Designing a minibinder against a Chloroflexota kinase

An arginine stands on a loop of our target, a kinase from Chloroflexota, offering a binder both a positive charge to pair with and a long stem to lean on.

Here is the target: MRKPLLIIINGLPGVGKTTLAKRLGHDLTLPVLCRDEIIETLFDALDCPTTGRPTTLGHAGFRLLHYCAGQILATGQDLIVEASMTRPALASAEFRQLRQAHDFEPLQISCYADGEVIRQRFLQRAGTSERHDCHRDLEFAAQNYDLFTTGRCEPLDLGGQLIELDTSNFAACDYSGLLHTLRAALIRMAP

And here is our starting point, a helical minibinder of 91 residues: GPTIDEVAAAATAAAEAVLAARGQDEAKAAEFDRLLDQLLFLMKDSPDPRSRELFMIFYEQMDFDVTPEGSARLVVKVLENERRRKARGES

In silico complex, binder last:
Amino acid sequence: MRKPLLIIINGLPGVGKTTLAKRLGHDLTLPVLCRDEIIETLFDALDCPTTGRPTTLGHAGFRLLHYCAGQILATGQDLIVEASMTRPALASAEFRQLRQAHDFEPLQISCYADGEVIRQRFLQRAGTSERHDCHRDLEFAAQNYDLFTTGRCEPLDLGGQLIELDTSNFAACDYSGLLHTLRAALIRMAP
Amino acid sequence: GPTIDEVAAAATAAAEAVLAARGQDEAKAAEFDRLLDQLLFLMKDSPDPRSRELFMIFYEQMDFDVTPEGSARLVVKVLENERRRKARGES
Repeated sequence: MRKPLLIIINGLPGVGKTTLAKRLGHDLTLPVLCRDEIIETLFDALDCPTTGRPTTLGHAGFRLLHYCAGQILATGQDLIVEASMTRPALASAEFRQLRQAHDFEPLQISCYADGEVIRQRFLQRAGTSERHDCHRDLEFAAQNYDLFTTGRCEPLDLGGQLIELDTSNFAACDYSGLLHTLRAALIRMAP
Repeated sequence: GPTIDEVAAAATAAAEAVLAARGQDEAKAAEFDRLLDQLLFLMKDSPDPRSRELFMIFYEQMDFDVTPEGSARLVVKVLENERRRKARGES
């Protein structure tokens, strides 16, 4: 079986990683799994506005991300996963466990930005109709201010290629160069 | 590999060190974060239902407050309560 490429897009909330992941998925014709969208789907499917938000929702989001990724990897299909992985040793252990069940070549895109830019983006969308109600953004921002000042998440300890992408100014991002790099990586995985 | 009890004891000691330093010692915070992640990984899929329940308690708070001092206070509180529950014979 062909060894698939698992593209892992990581970064703090507000860094722009979901928008990037979806654009890459469209342009590369790859499936995309976004943890926050899985959580939002569960919240809606369980009718949480009526029944209350389960405390298990965040963990369920990661559990389902890994399950769906495993099913896609089992077919030899390359894919993109996207999440904020603020506990890198735990996330690394979970992806190593996934790799034992369904082998893959990892490629990480670590999105980072100026910490004040990320914090302002995050606060500007918090509580708006553009941000799903299941997220506790204002509480998260208040508790984790020092995390935002770093502007980045630590990369996962998985090996493979690491691409660091500065998203402080979206207009200045070299998206064409990123696409070229990813297409080259996908060609290297071809039999 | 280490047992959940061994990692929990180490994580508790590391959490107490973080709290004694008021969260200001980066090396102690890093060691605590490493042990907490190891504990979470072991508890997540433990065959023991109580360990899985403790994972969910920690993970819910972790989704909300990822600071070393906040996490350390939670670890000390929850694992001390678990020790007292076991001493009383509660399940």

That arginine is R87. The binder's helix 2 lies against it and the nearby target residue L90, while helix 3 covers the target's T55 and H59. Our structures are computed, so every effect on binding is a prediction rather than a measurement. Each design is made from the current lead and compared with it.

We begin with F55→Q in helix 3, and predicted affinity falls sharply. The phenylalanine rests on the target's H59; with glutamine, the binder cannot be placed reliably. A flexible polar chain is probably a poor substitute for that ring.

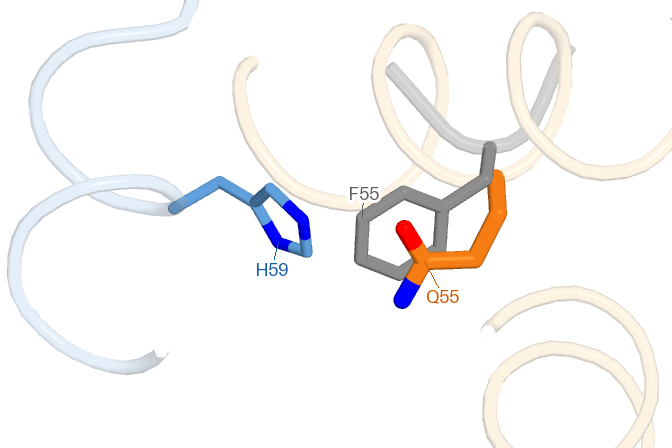
F55→Q beside target H59, with the old side chain gray, the new one orange and target residues blue. In every panel, a dashed line is a polar contact in that particular model; only those that persist from model to model count as bonds in the text.

D37→Y, in helix 2, gives a far poorer predicted binder. The aspartate pairs with target R87 and hydrogen-bonds to the backbone of A89 and L90. Tyrosine brings bulk and no charge, which may be why no convincing complex emerges.

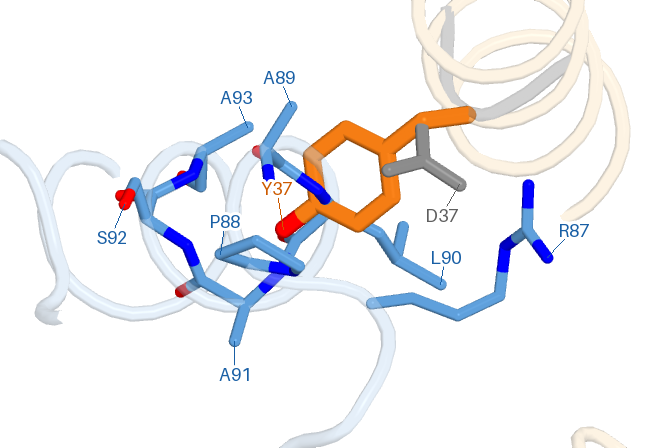
D37→Y laid onto the earlier pose, with target residues R87 through A93.

With E60→S/E69→R, predicted affinity rises, and this becomes the current lead. Serine in helix 3 touches target T55 as glutamate did, and position 69 in helix 4 has no steady partner before or after. The contacts don't explain the gain.

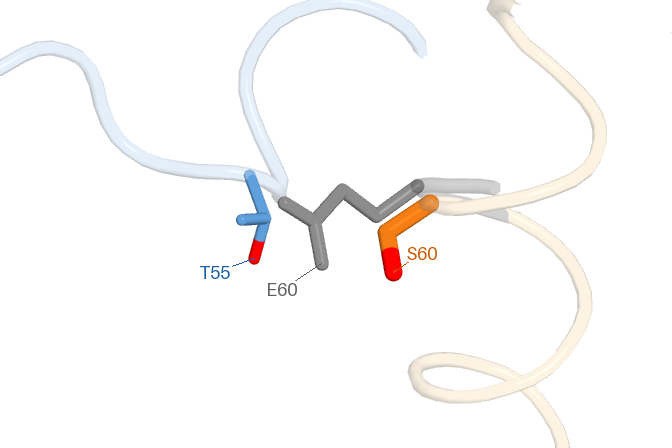
E60→S beside target T55.

Next comes D45→E/F55→W, whose predicted effect is strongly negative. In the lead, D45 on helix 2 forms a salt bridge with target R63, and F55 meets target H59. Both edits enlarge a side chain while keeping its character, and the binder's position becomes uncertain. Either could be responsible.

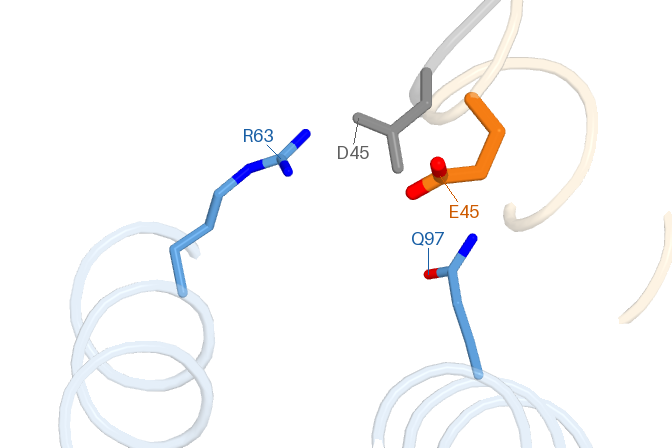
D45→E laid onto the earlier pose, with target R63 and Q97.

D33→I/F55→L is predicted to destabilize the complex severely. Isoleucine cannot make the salt bridge from D33, in helix 2, to target R87, and leucine removes the ring facing target H59. No dependable pose remains, and we cannot separate the two losses.

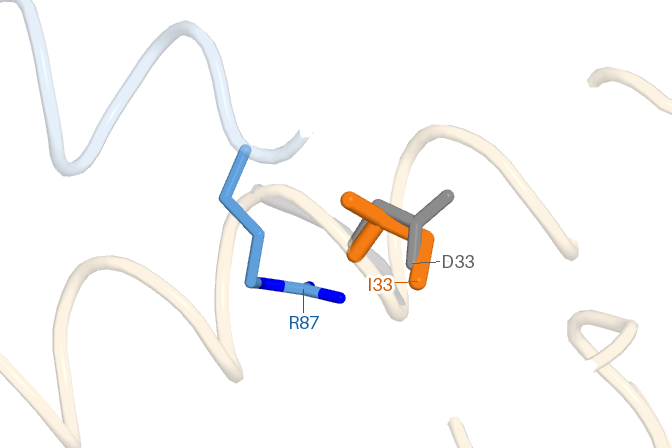
D33→I laid onto the earlier pose, with target R87.

Now take L40→K/K44→I, both in helix 2: the modelled interface deteriorates badly. L40 had leaned on target L90, and K44 had paired with target E94. Swapping the oily and charged positions plausibly mismatches both, though the new arrangement is too uncertain to inspect.

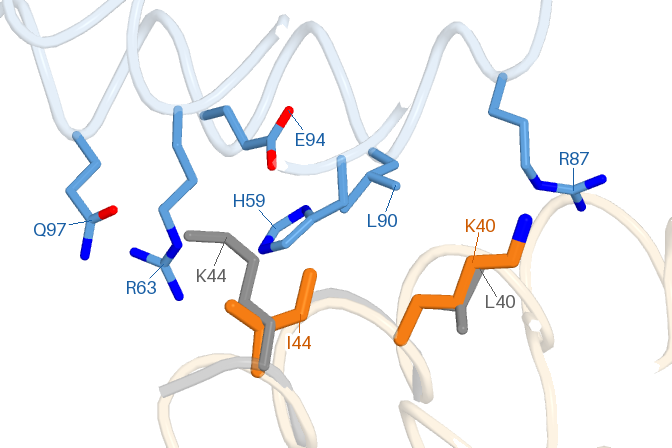
L40→K/K44→I laid onto the earlier pose, with target residues including R63, L90 and E94.

For L40→R/F41→L, predicted affinity falls steeply. In the lead, the binder's F41 spreads across target L90, A93, E94 and Q97; the variant has no clear docking position. A positive charge at position 40 is again a suspect, but so is the missing ring.

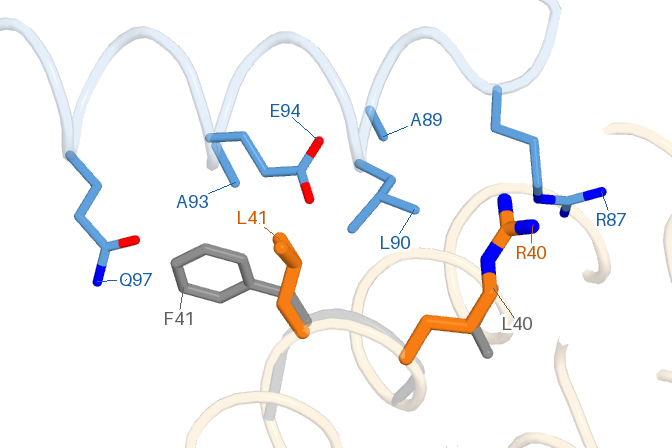
L40→R/F41→L laid onto the earlier pose, with target residues including R87, L90 and A93.

S60→D/S71→Q is a better predicted binder, and we carry both edits forward. Aspartate keeps serine's contact with target T55, adds a salt bridge to R53 and hydrogen-bonds to the backbone of G58. In helix 4, glutamine hydrogen-bonds to target R87, which serine only grazed. Either may help. The binder also shifts, bringing its F55 onto target L90 and drawing its D37 away from target A89.

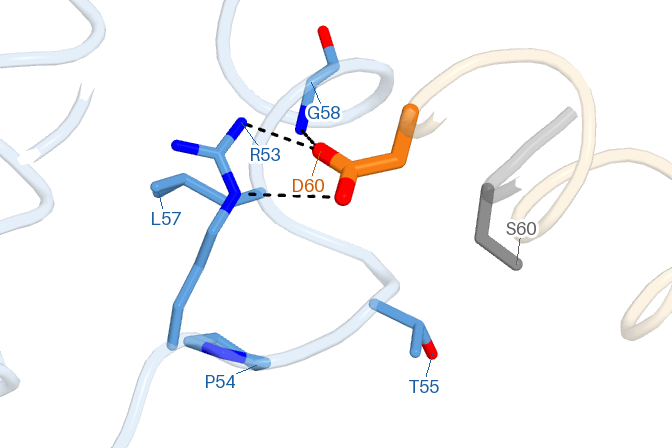
S60→D with target residues including R53, T55 and G58.

K44→Q/I57→H leaves predicted affinity about the same, so the lead stays. Lysine now lies against target L90, whereas glutamine only brushes L90 and H59. Histidine in helix 3 meets target T55 just as isoleucine does. Both positions seem to allow some latitude in this pose.

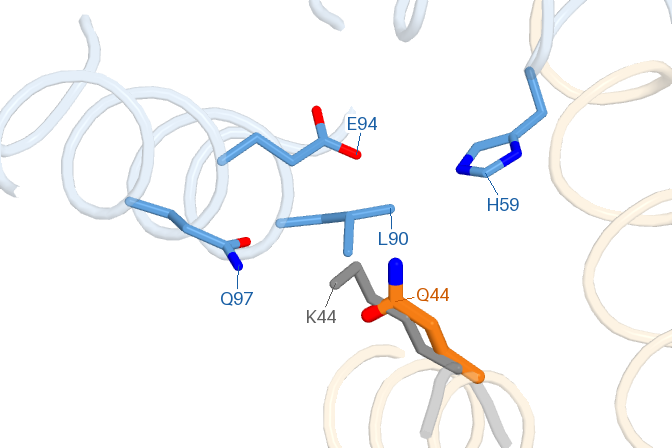
K44→Q with target H59, L90, E94 and Q97.

The predicted effect of D33→G/L36→I is negative. Both original residues, on helix 2, hold target R87. Glycine gives up the salt bridge and backbone hydrogen bond, isoleucine scarcely reaches the arginine, and the binder shifts. A looser grip on R87 is a likely cause, and glycine may also weaken the helix.

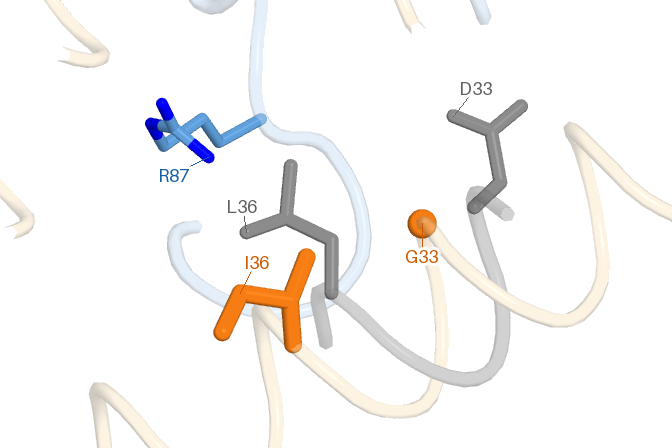
D33→G/L36→I beside target R87.

With F55→H/F64→Y, both in helix 3, the modelled interface deteriorates greatly. Histidine keeps target H59 but loses L90. Tyrosine retains target R136 and the backbone hydrogen bond to N144, but trades R53 and H135 for E139. Both rings become more polar, which may suit these packing roles less well.

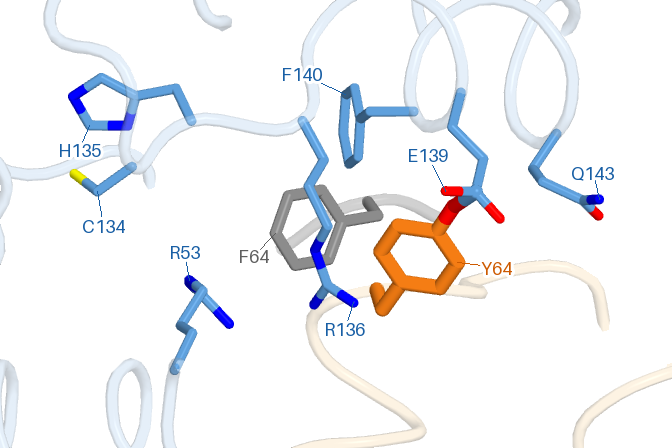
F64→Y with target residues including R53, H135, R136 and E139.

L74→M, in helix 4, is predicted to stabilize the complex, and it joins the current lead. Neither side chain steadily touches the target. Elsewhere, the binder's D63 gains a salt bridge to target R53, its V66 meets P13, and its R69 meets D146. The effect is presumably indirect, perhaps through the packing of the binder's own helices.

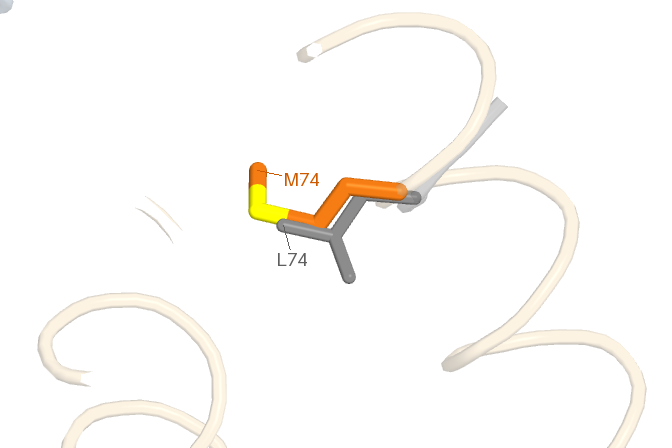
L74→M, with no target residue close enough to be drawn.

F55→D makes a much poorer predicted binder. The ring had been sitting on target L90, and with aspartate there is no trustworthy pose. Burying a charge against leucine is costly, and together with the glutamine result this suggests a need for hydrophobic surface here.

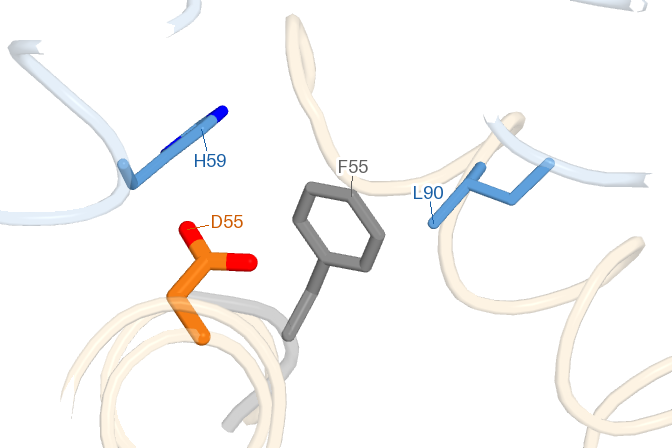
F55→D with target H59 and L90.

When we turn to F41→I/R69→Y, predicted affinity falls a long way. F41 covers target A89, L90 and A93, while isoleucine just skims L90. Tyrosine loses the arginine's contact with target D146. The smaller hydrophobic footprint is a plausible cause, but neither edit is tested alone.

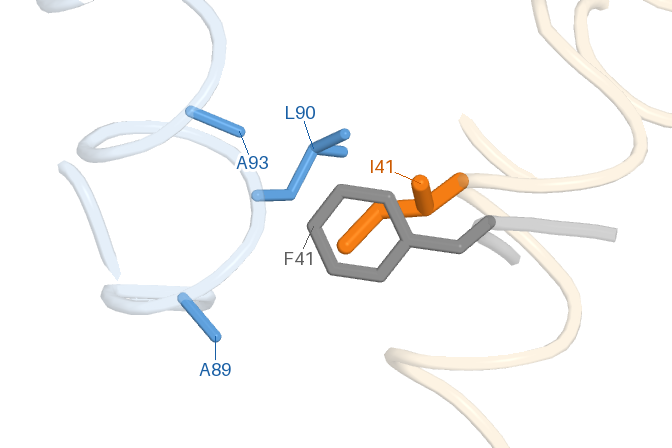
F41→I with target A89, L90 and A93.

L36→M/Y59→M has a strongly negative predicted effect. At position 36, methionine still rests on target R87. At the binder's position 59, in helix 3, it keeps target F62 and L90 but loses G58, H59 and E94, including tyrosine's hydrogen bond to that glutamate. This points toward the tyrosine, without isolating it.

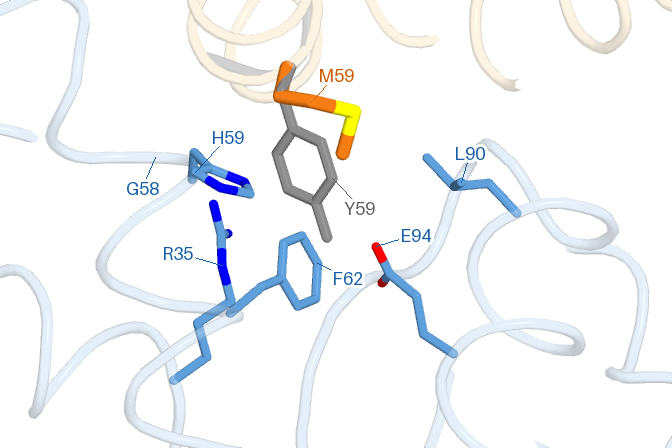
Y59→M with target residues including H59, F62, L90 and E94.

The best design overall carries E60→D/E69→R/S71→Q/L74→M. It is a far better predicted binder than the start, and its interface is modelled with confidence.

Here is its sequence: GPTIDEVAAAATAAAEAVLAARGQDEAKAAEFDRLLDQLLFLMKDSPDPRSRELFMIFYDQMDFDVTPRGQARMVVKVLENERRRKARGES

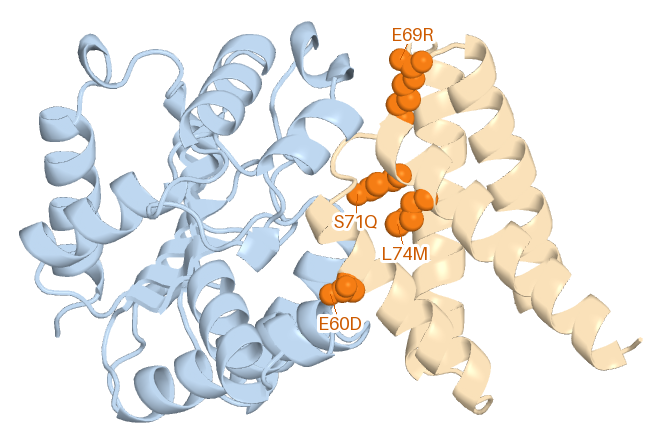
The whole final complex, with the target pale blue, the binder pale orange and side chains that differ from the start as orange spheres.

So what does this target want? The predictions favor surrounding its R87 with complementary chemistry: acids at binder positions 33 and 37, a hydrophobic side chain such as leucine at 36, and a hydrogen-bonding glutamine at 71. Around the target's L90 they favor the binder's aromatic F41, F55 and Y59, with the tyrosine also bonding to target E94. Aspartates at binder positions 60 and 63 answer the target's R53, and the latter also R35. The binder's F64 and V66 extend the hydrophobic contact while their backbone bonds to target N144.

The same predictions argue against a polar or charged residue at binder position 55, and against a bulky ring in place of D37. More tentatively, because those edits come in pairs, they argue against a positive charge at position 40, removing the acid at 33, or trading the rings at 41 and 59 for aliphatic side chains.